# Minibinder mutations against an LtfC/p132/Gp6 β-sandwich domain

The target is an LtfC/p132/Gp6 beta-sandwich domain-containing protein from Caudoviricetes.

Target sequence: MAINLGKARRARIGVMVLSDEDDWTLQLYPEDGSKWPVGTTAWCRWYDSLGGVIQSLDAIYSADYLTFTMQSDGTPKPADIPDGSAFKIRVSMPGSPTTESTVWRGDVEKE

Starting minibinder: SRFRIEMTEDGALRATAADGRLVDGVQRSARRGDRSSPATVIILFADADDSLSTRRARVRLADLRANRARRVDIS

Computed backbone of the complex, before any changes:
Amino acid sequence: MAINLGKARRARIGVMVLSDEDDWTLQLYPEDGSKWPVGTTAWCRWYDSLGGVIQSLDAIYSADYLTFTMQSDGTPKPADIPDGSAFKIRVSMPGSPTTESTVWRGDVEKE
Amino acid sequence: SRFRIEMTEDGALRATAADGRLVDGVQRSARRGDRSSPATVIILFADADDSLSTRRARVRLADLRANRARRVDIS
């Protein structure tokens, strides 16, 4: 695979908004409007200011979108994630070998 | 830019830009069981320079269930 160094694979930077009393969901769509291949997995990790992992959450696969859910009474839940925590979302695409990338990252904003 | 937010039959949210492209992702933060309070919906999309931008809206999920779509202005 050729890598364009001027457009090296960068995680897209975004905000995640959480509230302790709310359920949080995120749906991720395939980039070209097609389907996520069977075997695609994804996960989100949150980090404290020292880079330590606070929580981790796996996505549920469907061909149309990947879904992350944090229920307000679940494990993990939005209350477990402090305001200002960093997060990264990574996707593993099927293949031999698999291909992993950070697709989104940023900071948590607590409402 | 303006986006159209829809709720699918299985309750998922999706959003499309004015030119019809799907966004990269849709977040929602909503109080379980509270039909009267707006949910925070955040649309994640790639700008022309390949950076991710976010735009935020307050949307009542009941309105989406009734109408299946709602236009969201970018601030």

All structures and binding outcomes here come from computation, and none has been measured.

## Binder strands 5 and 2

The first design changes S to E at position 51, in binder strand 5, where the serine has no lasting contact with the target. The mutation is predicted to make the binder more potent than the starting design. The glutamate finds no stable partner either, while binder L22 settles against target Y29 and binder L52 leaves target W104. These contacts do not explain the gain. E51 is carried forward in the new incumbent.

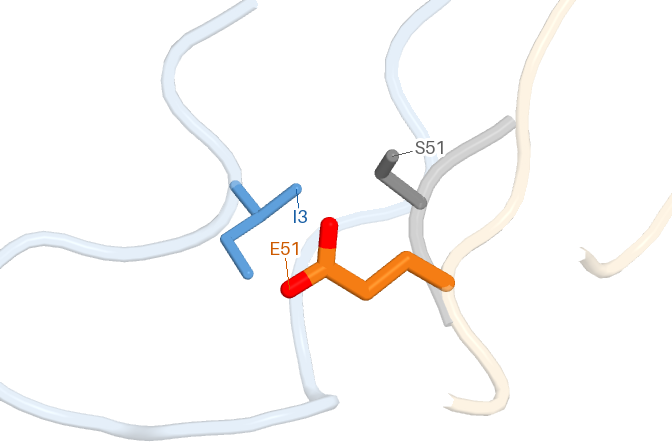
S to E at binder position 51 near target I3, with the old side chain gray, the new one orange and target residues blue. Each close-up shows one of several predicted models, with close polar atoms joined by dashes; the text counts only contacts that most of the models share.

Next is L to V at position 13, in strand 2, where the leucine's backbone hydrogen-bonds to target Q27 and Y29. It would seem from the prediction that this leaves affinity far lower. Valine keeps only the Q27 bond, and more distant hydrogen bonds to target D22 and E111 disappear. Why a smaller side chain costs so much is unclear. The incumbent stays.

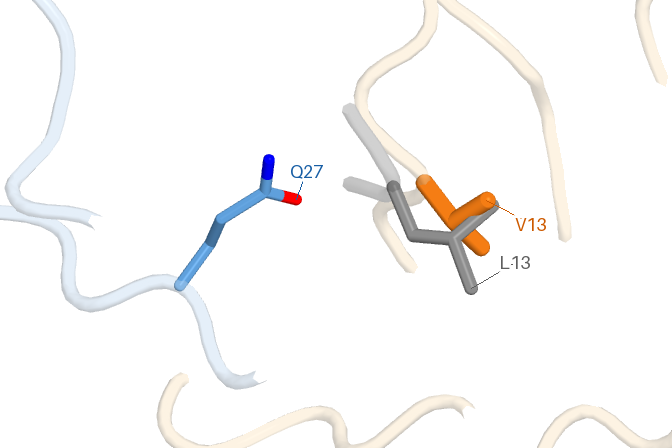
L to V at binder position 13, with target Q27.

The neighbouring mutation, R to F at position 14, replaces an arginine lying against target Y29. Predicted binding drops. Phenylalanine touches both target Y29 and Y65, but binder L22 loses Y29 and binder A12 loses target Q27. The rigid ring may crowd its neighbours, and it is not kept.

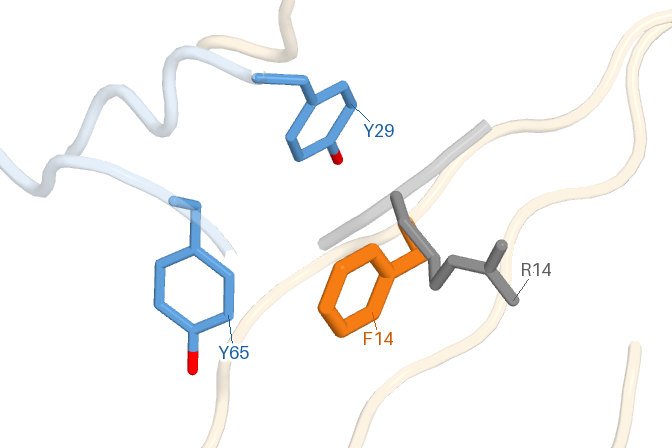
R to F at binder position 14, with target Y29 and Y65.

Back in strand 5 comes E to D at position 51, where the glutamate has no fixed partner. Computed binding suffers. Aspartate also lacks a partner, and the same contacts of binder A12 and L22 are lost. Negative charge alone is apparently not enough here, and the longer reach of glutamate may matter. E51 stays.

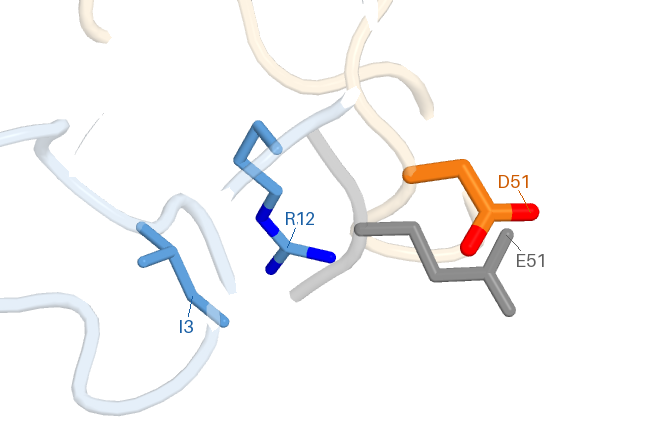
E to D at binder position 51, with target I3 and R12.

## Binder strand 3 and the strands beside it

The mutation D to L at position 24 falls in strand 3, which pairs with a target strand. In the incumbent, the aspartate bonds backbone to backbone with target Y29. The change is expected to render the binder more potent. Leucine preserves that pairing and nestles against target R12 and E31, while the backbone of binder A15 gains a hydrogen bond to target Y29. Leucine probably covers the nonpolar stems of the charged side chains and removes a negative charge near E31. This design becomes the incumbent.

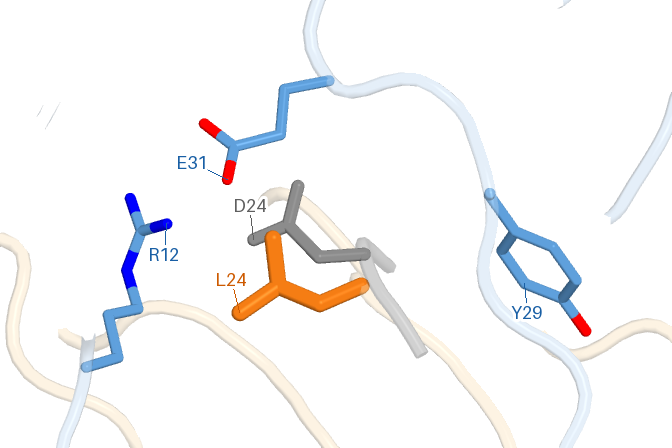
D to L at binder position 24, with target R12, Y29 and E31.

Further along the strand is R to V at position 28, where the arginine pairs with target T25 through the backbone. This appears to leave modelled affinity higher. Valine holds the same pairing, and binder S29 now rests against target D22 instead of hydrogen-bonding to it. Valine favors β structure, so it may steady the pairing strand. V28 joins E51 and L24 in the incumbent.

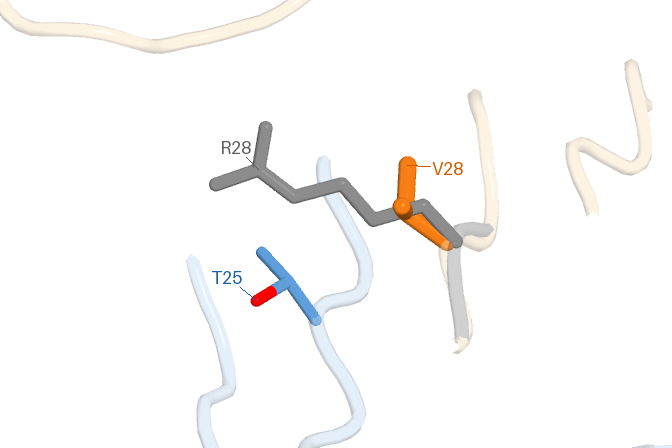
R to V at binder position 28, with target T25.

In strand 1, T to D at position 8 replaces a threonine that only grazes target Y65. Predicted binding stays about level. Aspartate is just as peripheral, which may explain the tolerance, although binder D10 loses its hydrogen bond to Y65. The incumbent is unchanged.

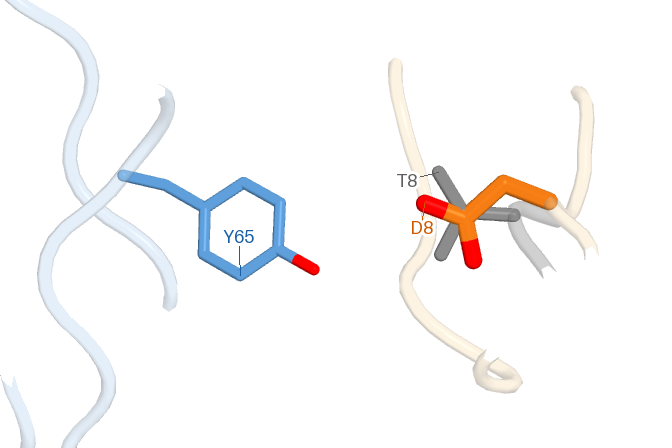
T to D at binder position 8, with target Y65.

L to V at position 13 now returns on the current incumbent, where the leucine's backbone still bonds to target Q27 and Y29. This time computed binding is essentially unaffected, even though valine gives up both bonds. Those bonds therefore cannot easily account for the earlier large loss. The intervening mutations at 24 and 28 may make the interface more forgiving. L13 is retained.

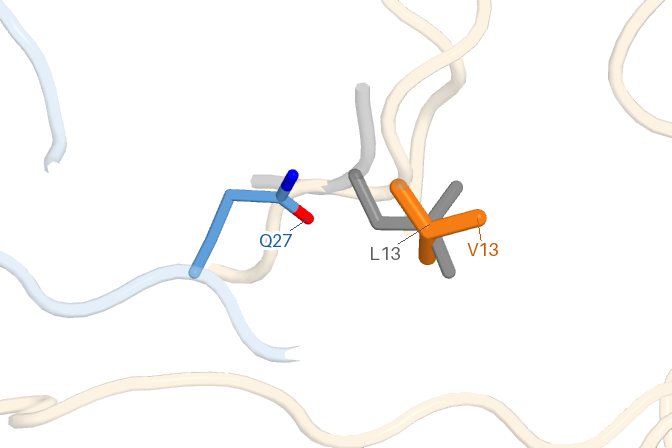
L to V at binder position 13 in the later background, with target Q27.

## Around target R12, Y29 and the acidic loop

The mutation D to G at position 50 removes a strand 5 side chain that forms a salt bridge with target R12. The resulting binder is predicted to be less potent than the incumbent. Glycine only brushes target I3 and R12, and binder L24 also loses touch with R12. The aspartate likely both balances the arginine's charge and positions it for the leucine. D50 stays.

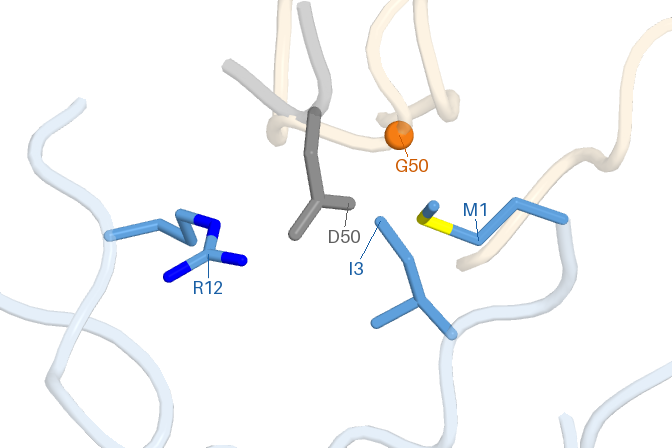
D to G at binder position 50, with target M1, I3 and R12.

In strand 3, A to H at position 30 alters a residue whose backbone pairs with target D23. This seems to leave predicted affinity about where it was. Histidine keeps the pairing and adds no contact of its own, while binder R31 loses a hydrogen bond to the backbone of target E21. The position seems to work through its main chain, and the mutation is not adopted.

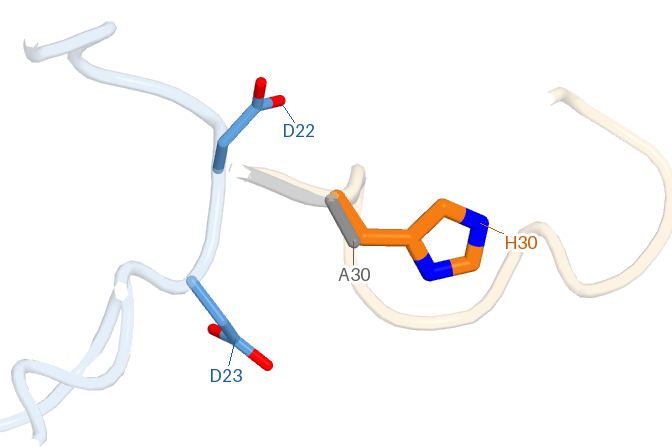
A to H at binder position 30, with target D22 and D23.

Mid-strand, V to Q at position 26 replaces a valine whose backbone pairs with target Q27. Modelled binding drops. Glutamine keeps the pairing and adds hydrogen bonds to target Q27 and Y29, but the backbones of binder L13 and A15 lose their bonds to those residues. The longer side chain may compete with strand 2 for the same partners. V26 remains.

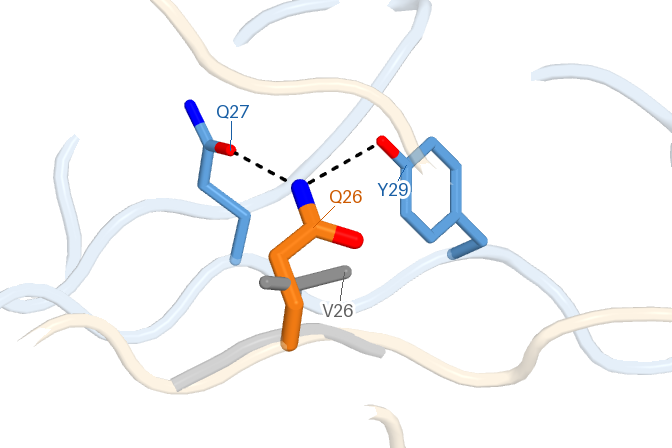
V to Q at binder position 26, with target Q27 and Y29.

In the following loop, R to Q at position 31 replaces an arginine with salt bridges and hydrogen bonds to target E21 and D22. Predicted binding suffers. Glutamine makes only glancing contact with D22. A shorter, neutral side chain is probably a poor match for this acidic loop, and R31 is kept.

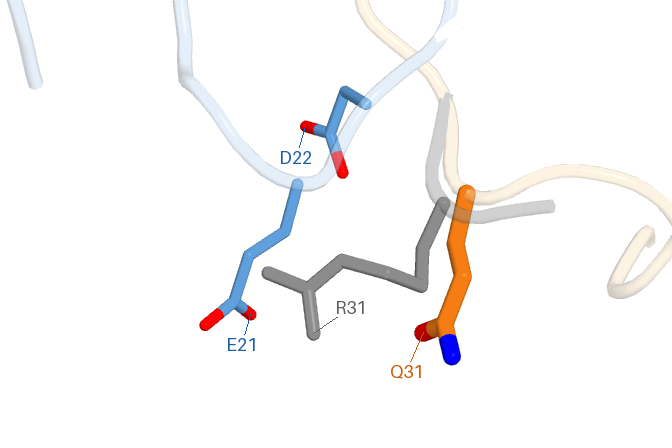
R to Q at binder position 31, with target E21 and D22.

Just before strand 3, V to R at position 23 changes a loop residue resting on target Y29. The model suggests that this renders the binder far less potent. Arginine still touches Y29, but the backbones of binder L13 and A15 lose their bonds to it, and binder D10 loses its bond to target Y65. The long, charged side chain may push strand 2 away from these tyrosines. The incumbent stands.

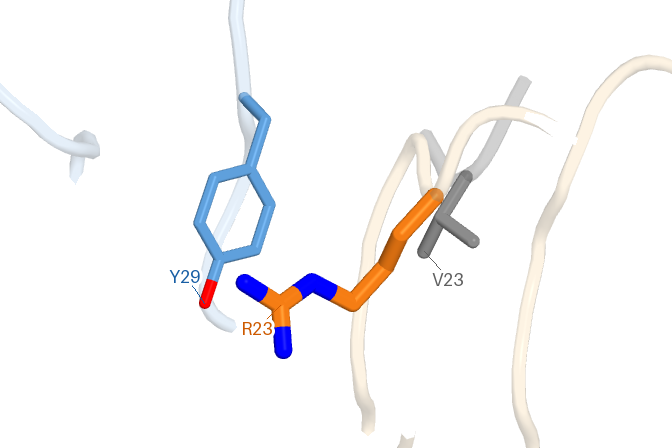
V to R at binder position 23, with target Y29.

Another design tries A to R at position 30, where the alanine pairs by its backbone with target D23. It would seem to leave computed affinity roughly unchanged. As with histidine, the pairing survives and binder R31 loses its bond to the backbone of target E21. The new arginine forms no salt bridge despite the nearby acids, which suggests that it is poorly placed to reach them. A30 stays.

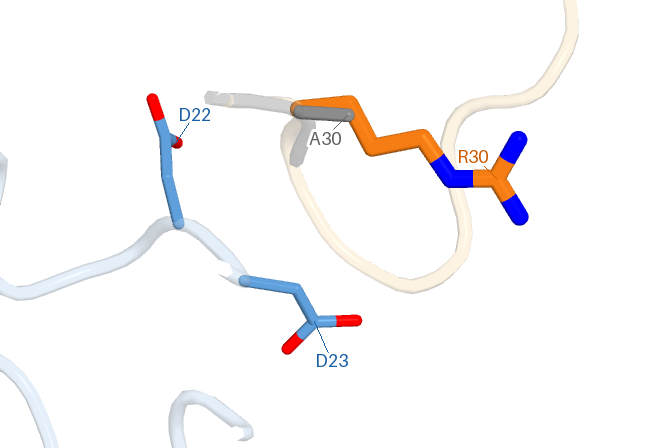
A to R at binder position 30, with target D22 and D23.

## Near target E111 and E31

In strand 5, R to M at position 56 replaces an arginine that forms a salt bridge with target E111. Predicted binding drops sharply. Methionine finds no lasting partner, and binder Q27 and A15 lose their contacts with target W104 and Y29, respectively. The charge pair likely anchors this side of the binder, so R56 remains.

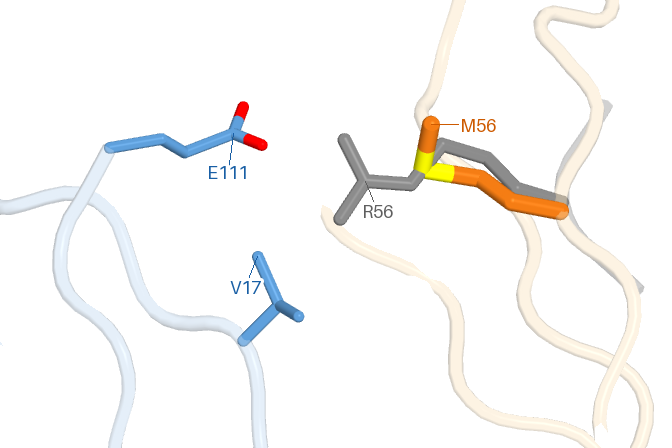
R to M at binder position 56, with target V17 and E111.

The loop mutation L to N at position 22 replaces a leucine leaning on target E31. Computed binding is little affected. Asparagine only skims target E31 and D32, while binder V26 meets target Y29 and binder D50 meets target K7. The leucine's contact may be minor, or these gains may offset its loss. The incumbent is kept.

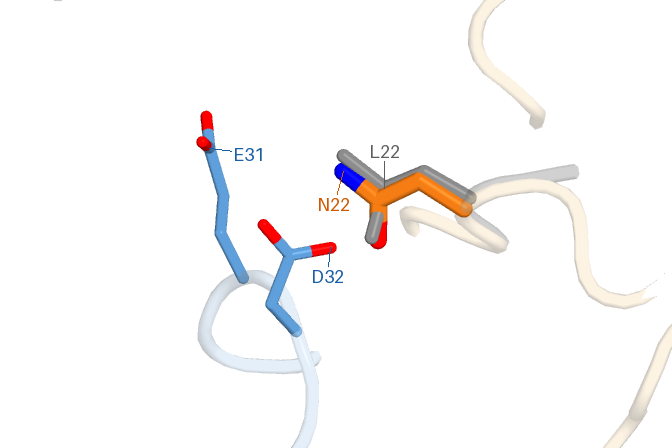
L to N at binder position 22, with target E31 and D32.

## The middle of strand 3

The mutation G to A at position 25 adds a methyl group where glycine lightly touches target Q27, L28 and Y29. It is predicted to make the binder much less potent. Alanine gains only faint contact with target L26, while binder D10 loses its hydrogen bond to target Y65 and binder L13 its bond to target Y29. There may be too little room for a side chain, or the strand may need glycine's flexibility. G25 stays.

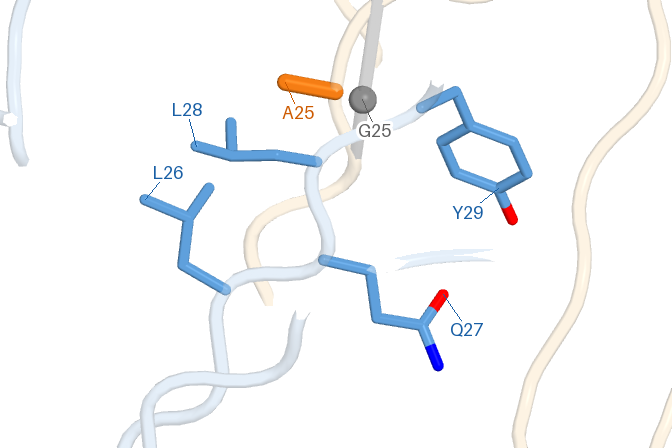
G to A at binder position 25, with target L26, Q27, L28 and Y29.

Next door, V to W at position 26 again replaces the valine paired with target Q27. This appears to leave predicted affinity far lower. Tryptophan keeps the pairing, lies against target Q27 and hydrogen-bonds to it and to Y29. However, binder A15 loses its bond to target Y29, and binder Q27 leaves target W104. As with glutamine, a larger side chain seems to gain contacts at its neighbours' expense. V26 is retained.

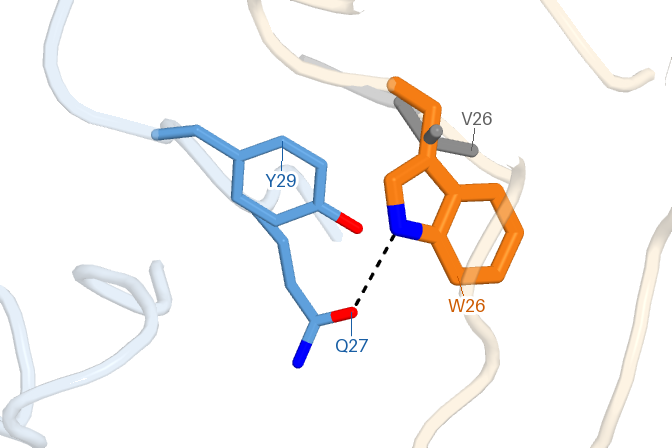
V to W at binder position 26, with target Q27 and Y29.

With G to T at position 25, a branched side chain replaces the glycine that skirts target Q27, L28 and Y29. Modelled binding drops steeply. Threonine presses against target L26 and W104, but the hydrogen bonds of binder D10 and L13 that alanine disrupted are lost again. Both results suggest that even a small side chain here disturbs how the binder sits. The incumbent holds.

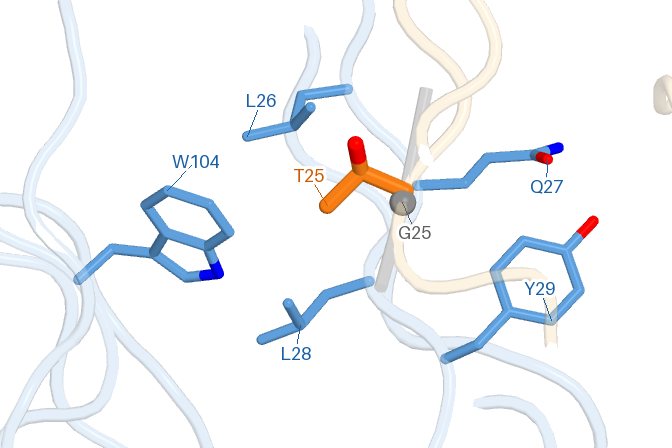
G to T at binder position 25, with target L26, Q27, L28, Y29 and W104.

## The whole interface

The best design carries S to E at position 51, D to L at position 24 and R to V at position 28. It is predicted to bind far better than the starting design, with a confidently modelled interface. In this complex, binder E51 forms a salt bridge with target R10, a possible late clue to its benefit.

Final sequence: SRFRIEMTEDGALRATAADGRLVLGVQVSARRGDRSSPATVIILFADADDELSTRRARVRLADLRANRARRVDIS

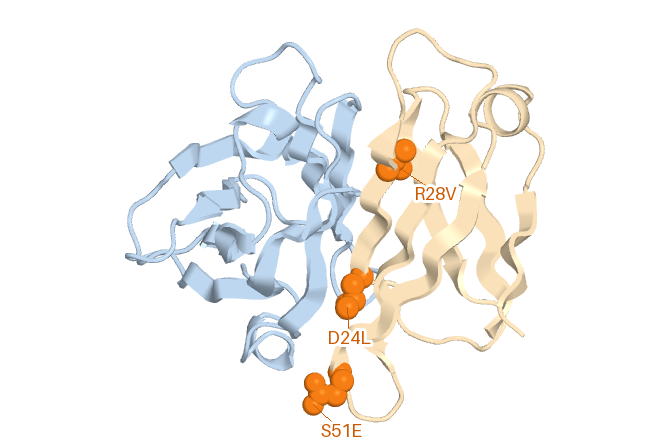
The final complex, with the target pale blue, the binder pale orange and side chains that differ from the start as orange spheres.

The predictions favor a binder that extends the target's sheet, pairing positions 24, 26, 28 and 30 with target Y29, Q27, T25 and D23. This stretch does best with compact valines at 23 and 26, leucine at 24 against target R12 and E31, glycine at 25 and a strand-forming valine at 28. Nonpolar binder I42, L44 and L52 cover target V17, W104 and I13 in the model, though they were not varied.

Around that core, the predictions favor complementary charges: aspartate at 50 for target R12, glutamate at 51 near target R10, arginine at 31 for target E21 and D22, and arginine at 56 for target E111. Binder R32, also untested, pairs with target D23 and D73. Positions 8, 22 and 30 tolerate the substitutions tried, while tolerance at 13 depends on the background.

The predictions argue against removing the charges at 31, 50 or 56, shortening E51, or adding a side chain at 25. They also disfavor phenylalanine at 14 and larger residues at 23 or 26, where contact with target Y29 comes with lost contacts nearby.